# Tuning a minibinder against signal recognition particle 9 kDa protein

The starting design was an 82-residue minibinder that lay against a strand and a helix of its target, the metazoan signal recognition particle 9 kDa protein.

Target sequence: MTYFSSWEEFEKAAERLYLSDSLKCRFVTKYRHCDGKLSLKITDDKVCLQYRTEHAQDIKKLEKLTGHLMRHMASKEK

Starting binder: NIVRRLVIEDAREDGGEVLEVIELRGKLIILFTIRFPPDARRMSRFFRKLMRIARKYKIYITIELFKRDGYIWFNIVVEQEN

In silico complex, binder last:
């Protein structure tokens, strides 16, 4: 289990993990209403990469990463 | 049961096909698929609406995103804060 303090490092590592074994990867987002923080995780059940945002302004990070991941998910044999 | 309706509505606005809705042990679980990723504007609306629902109704939301059988799957778990 690896927690990242840098979004840039998390994003790079998350994309590398996904591309290494896309069929086993899942991306998990948890939102807590009480503090507005987002917890982001990507895992293939062996490696678990995590990043916690501090505030809701970081939703653009979620949108950006999920967009990248979903484009890879939609790509068949590419 | 307003939360269930709003979450399902949000999923369908992105072109999602809702396959399962389960209410068990204080959790609401909604599973839906999309074949093609929605554009950035639709995804932003999807996430922002979910967060607005969570703040208004005092809930926790977990979204699991994965690829299976050629589809993009979303598993949304809604829990009430005790």
């Amino acid at each position: 289990m690896t927690y990242f303090s840098s979004w840039e490092e998390f994003e790079k590592a998350a994309e590398r993990l996904y591309l290494s074994d896309s069929l086993k990867c899942r991306f998990v987002t948890k939102y807590r209403h009480c503090d507005g923080k987002l917890s982001l995780k990507i895992t293939d059940d062996k490696v678990c990469l995590q990043y916690r945002t501090e505030h809701a302004q970081d939703i653009k990070k979620l949108e950006k990463l999920t967009g990248h991941l979903m484009r890879h998910m939609a790509s068949k044999e590419k | 049961n307003i939360v269930r309706r709003l979450v399902i509505e949000d999923a369908r606005e992105d072109g999602g096909e809702v396959l399962e809705v389960i209410e068990l042990r204080g959790k609401l679980i909604i599973l839906f698929t999309i074949r093609f990723p929605p554009d950035a504007r639709r995804m932003s609306r999807f996430f922002r609406k979910l967060m607005r629902i969570a703040r208004k109704y005092k809930i926790y939301i977990t979204i699991e995103l994965f690829k299976r059988d050629g589809y993009i799957w979303f598993n949304i778990v809604v829990e009430q804060e005790n």

Residues below are the binder's unless marked as the target's. Strand 3 extended the target's sheet, with Ile61, Ile63 and Leu65 making backbone hydrogen bonds to target Tyr31, Thr29 and Phe27. Alongside it, helix 2 set Phe47 and Met51 into a hydrophobic patch around target Ile59.

All structures and binding outcomes here were computed from predicted interfaces, not measured. Each step modified the best design so far, called the incumbent.

## Strand 3 and the target's sheet

The first step, E64L, was predicted to weaken binding. Glu64 had formed a salt bridge with target Arg26 and rested against target Val28, whereas leucine only touched the arginine. Ser44 also lost its hydrogen bond to target Glu63, so the penalty could not be pinned on the salt bridge alone.

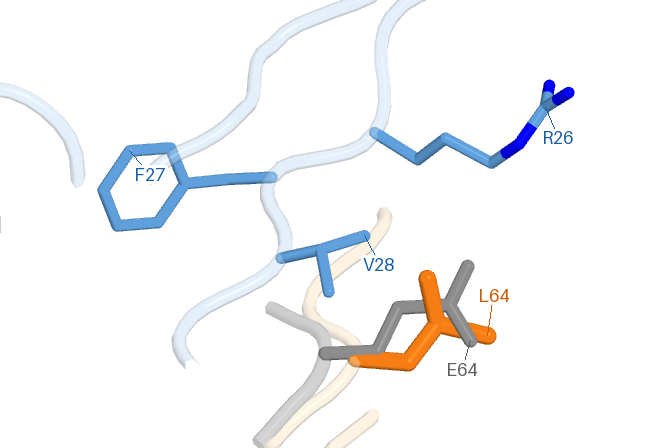
E64L beside target Arg26, Phe27 and Val28, with the old side chain gray, the new one orange and target residues blue. Only one of the repeated predictions is pictured each time, with dashes for its possible hydrogen bonds; the discussion ignores those that don't recur across predictions.

Combining I59V with F66L was computed to be unfavorable. Position 59 still only grazed the target, and Leu66 met target Arg26 as phenylalanine had. However, Leu65, Lys67 and Ile72 each lost an interaction with target Met73. That loosening may have been the cost, though neither change was tested alone.

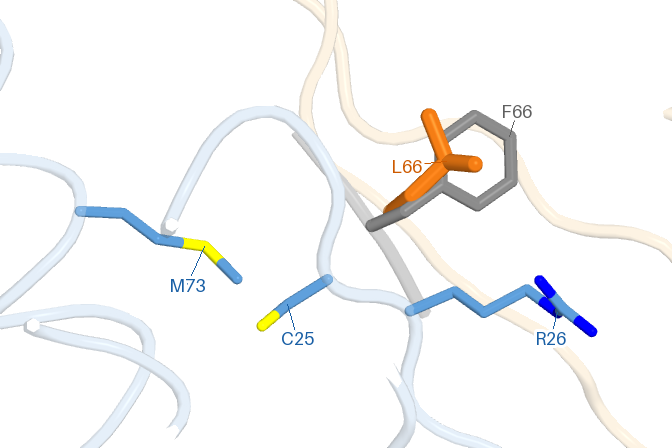
F66L with target Cys25, Arg26 and Met73.

With K67I, computed binding went down, leaving the starting design as the incumbent. Lysine had donated a hydrogen bond to the backbone of target Met73, near the end of a helix, where exposed carbonyls welcome a positive group. Isoleucine added contact with target Met70 but could not supply that bond, and Arg48 lost its salt bridge to target Glu63. The extra packing apparently did not repay these polar losses.

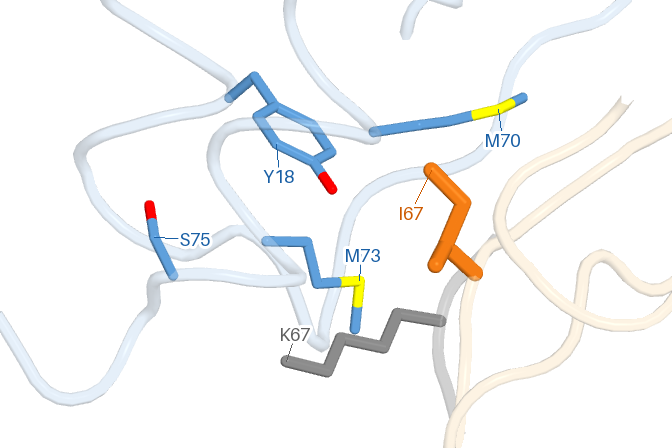
K67I among target Tyr18, Met70, Met73 and Ser75.

The next step paired I59F with Y60T and was predicted to strengthen binding, so both changes were carried forward. Phe59 remained as peripheral as isoleucine had been. Tyr60 had lain against target Arg32 and His33, while threonine sat against target Lys30 and Arg32. Farther away, Ala40 reached target Met70 and Arg71. Threonine's preference for strands may have helped the pairing, but the credit belonged to the two changes jointly.

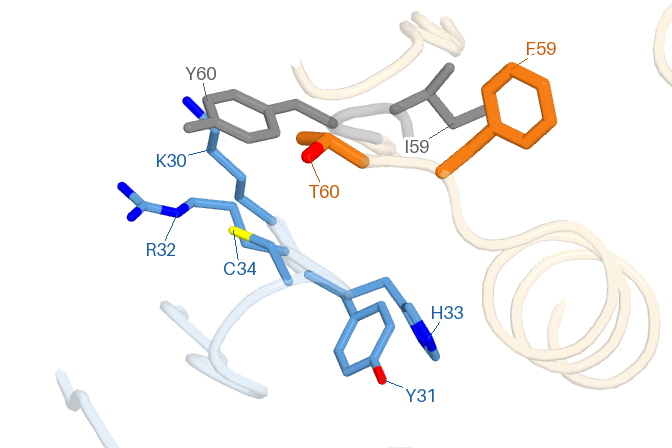
Y60T and I59F along the target stretch from Lys30 to Cys34.

## Helix 2 and its flanking loops

P38A together with K58S left computed binding about the same, and neither was kept. In the loop before helix 2, alanine retained proline's contact with target Ala74 and added target Glu77. In the loop after it, serine stayed against target His33 and gained a hydrogen bond to it. Such bonds often earn little because they compete with water.

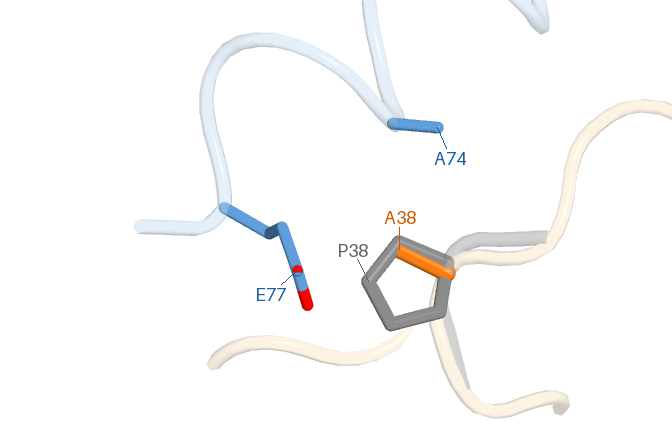
P38A near target Ala74 and Glu77.

The K58P variant was predicted to bind more tightly and became the incumbent. Lysine had leaned on target His33, which proline hardly reached, but the backbones of Arg55 and Phe59 now hydrogen-bonded to that histidine. Proline restricts backbone motion, so it plausibly helped by shaping the turn into strand 3.

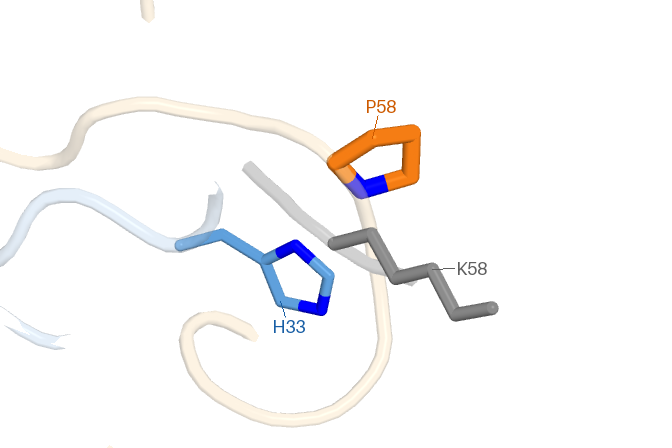
K58P next to target His33.

S44R, on helix 2, made no appreciable difference to predicted binding and was dropped. Serine had only skimmed target Gly67 and Met70 in the incumbent. Arginine covered the glycine but brought its charge near target Arg71, so packing and repulsion may have cancelled.

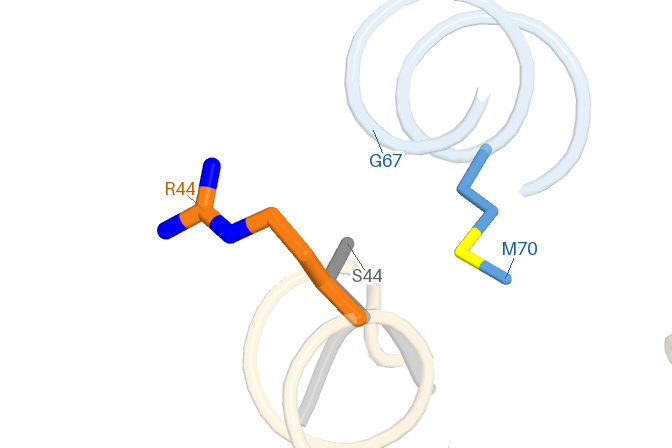
S44R with target Gly67 and Met70.

The loop change D39L was computed to be neutral and was not retained. Aspartate had scarcely reached target Ala74, and leucine found no steady partner, leaving its hydrophobic surface nothing on the target to bury against. Ala40 lost contact with target Met70 at no evident cost.

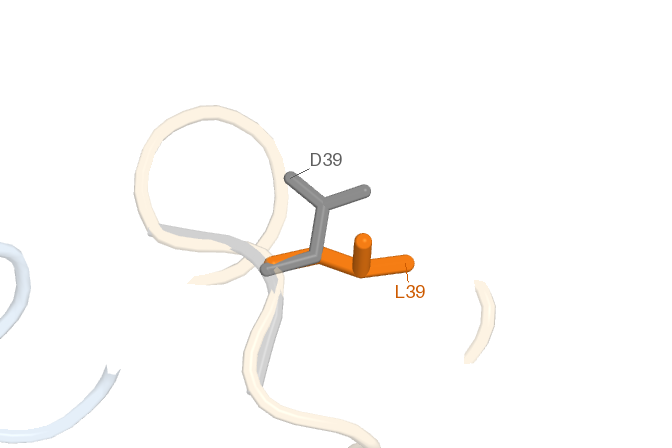
D39L, with no target residue close enough to draw.

Computed binding held level when R55T and F74V were made together, and the incumbent stood. Thr55 gave up arginine's contact with target Ile59 but kept target Tyr31 and the bond to target His33, which came from its backbone. On strand 4, valine fell short of target Met70, which Phe74 had touched. Neither large side chain seemed essential.

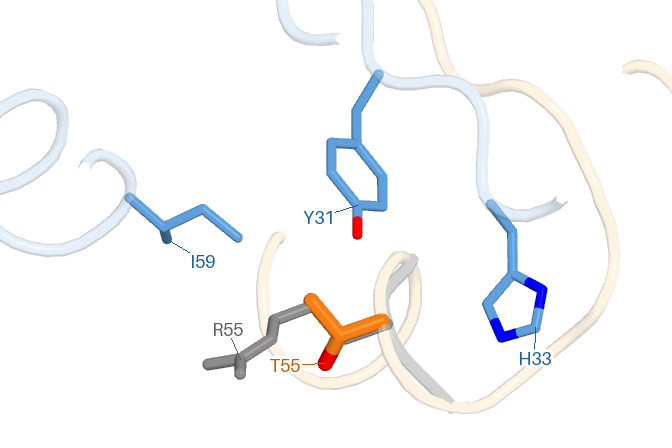
R55T among target Tyr31, His33 and Ile59.

## The strand pairing

P58L combined with I63F was predicted to weaken binding sharply and was rejected. Leu58 made more contact with target His33 than proline had, and Phe63 added side-chain packing to its backbone bond with target Thr29. Meanwhile Phe47, Met51 and Ala54 lost contact with target Thr29, Leu62 and Tyr31, respectively. The bulky ring may have wedged helix 2 away, removing proline may have relaxed the turn, or both.

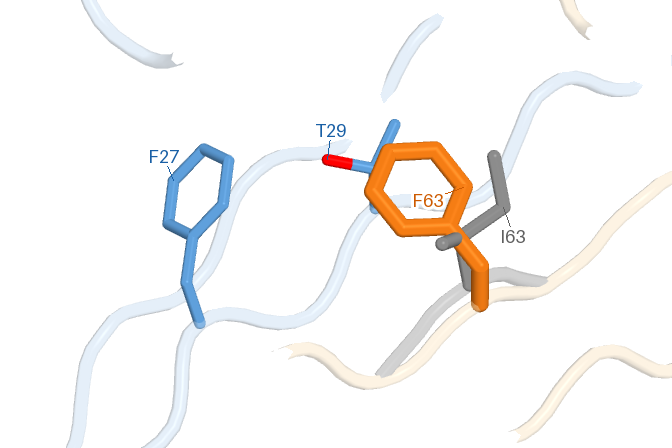
I63F beside target Phe27 and Thr29.

The charge reversal E64R left predicted binding essentially unchanged, so glutamate stayed. Its salt bridge to target Arg26 gave way to two neighboring positive charges, while contact with target Val28 survived. The salt bridge therefore looked dispensable. Leucine at this position had lost the valine contact, which may have mattered more.

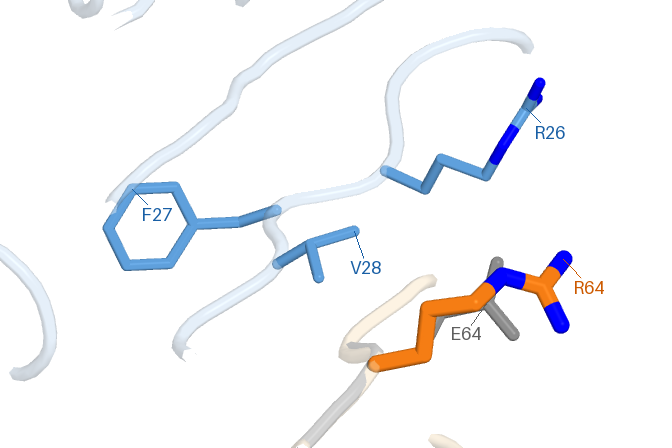
E64R with target Arg26, Phe27 and Val28.

## The ends of helix 2

A54R was computed to be neither favorable nor unfavorable and was set aside. Arginine kept alanine's contact with target Tyr31 and extended to target Ile59. Nearby, Met51 lost target Tyr31 and Leu62 while gaining target Glu63, suggesting that packing had merely been redistributed.

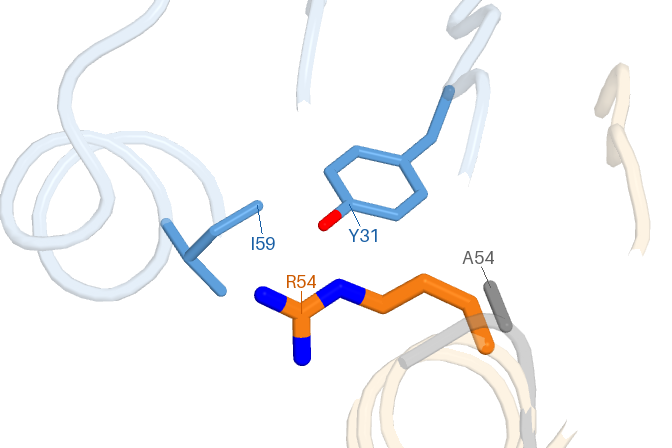
A54R against target Tyr31 and Ile59.

Computed binding went up with M43A, which joined the incumbent. Methionine had rested on target Met70, and alanine only brushed it. Ile72 now reached that target residue, and Leu65 exchanged side-chain contact with target Phe27 for target Thr66. Trimming a long, flexible side chain may have let the binder's strands settle against the target helix.

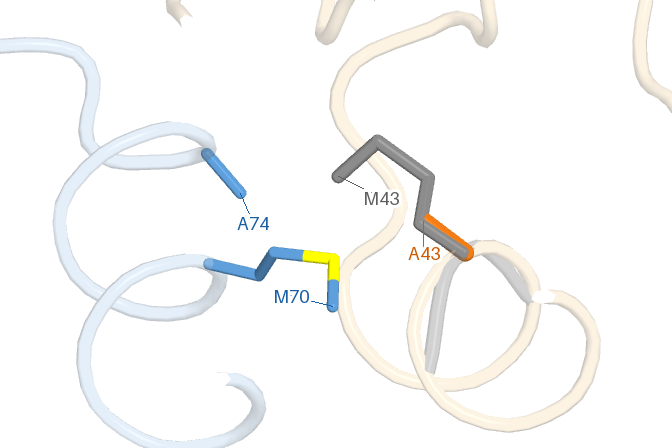
M43A near target Met70 and Ala74.

## Side chains along strand 3

A variant carrying F59W and E64R was predicted to bind about as tightly as the incumbent and did not replace it. Tryptophan only grazed target Tyr31 and His33 and lacked Phe59's backbone bond to the latter, so that bond did not appear critical. Arg64 again gave up the salt bridge with target Arg26 while staying on target Val28.

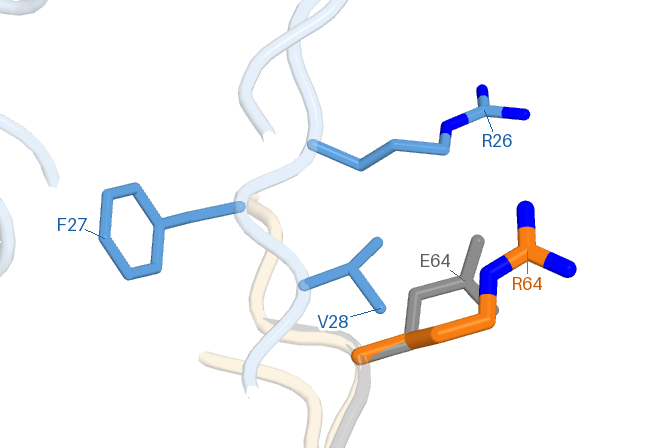
E64R alongside target Arg26, Phe27 and Val28.

F59H had no clear effect on computed binding, and phenylalanine remained. Both residues bonded to target His33 through the backbone, with no steady side-chain packing on the target. That probably explained why a more polar ring was tolerated.

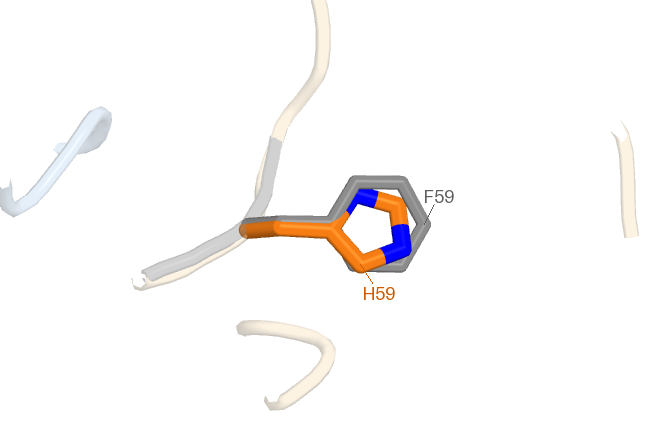
F59H, with no target residue near enough to be shown.

Making T62K and E64M together was computed to be neutral, and neither was adopted. Lys62 lay on target Val28, which threonine had only skimmed. Met64 lost glutamate's salt bridge but preserved its packing on target Arg26 and Val28, again suggesting that reach mattered more than charge here.

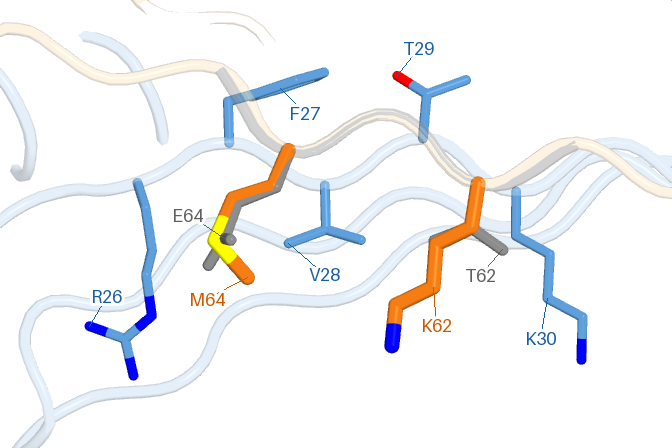
E64M and T62K along the target strand from Arg26 to Lys30.

## The whole interface

The best design was the one reached with M43A, which also carried K58P, I59F and Y60T. It was predicted to bind far more tightly than the start, and its interface was modelled with confidence.

Final binder: NIVRRLVIEDAREDGGEVLEVIELRGKLIILFTIRFPPDARRASRFFRKLMRIARKYPFTITIELFKRDGYIWFNIVVEQEN

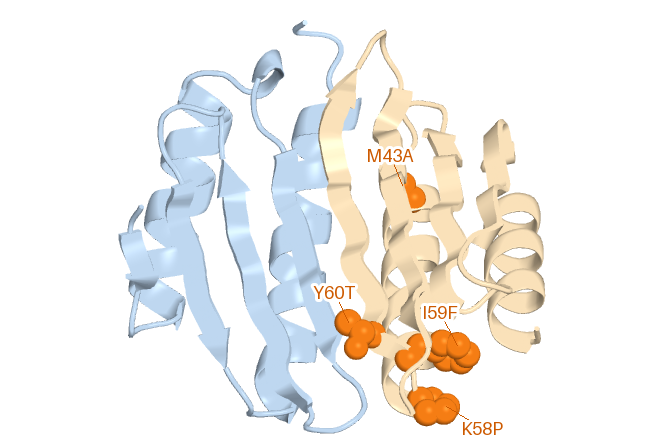
The final complex, with the target pale blue, the binder pale orange and side chains that differ from the start as orange spheres.

The predictions favored a binder that paired with the target's strand through the backbones of Ile61, Ile63 and Leu65. Hydrophobic Phe47, Met51, Leu65 and Ile72 covered the adjacent target helix from Ile59 to Met73, although these four were never varied. Around that core, the preferences were proline at 58, a small residue at 43, and Thr60 together with Phe59, where other rings were tolerated. Position 67 did better with lysine, able to bond to the target's backbone, and position 64 accepted long side chains of any charge that reached target Val28.

The predictions argued against leucine at 64, isoleucine at 67, the Val59 and Leu66 pair, and above all Leu58 combined with Phe63. Larger side chains at 39, 44 and 54 brought no computed benefit.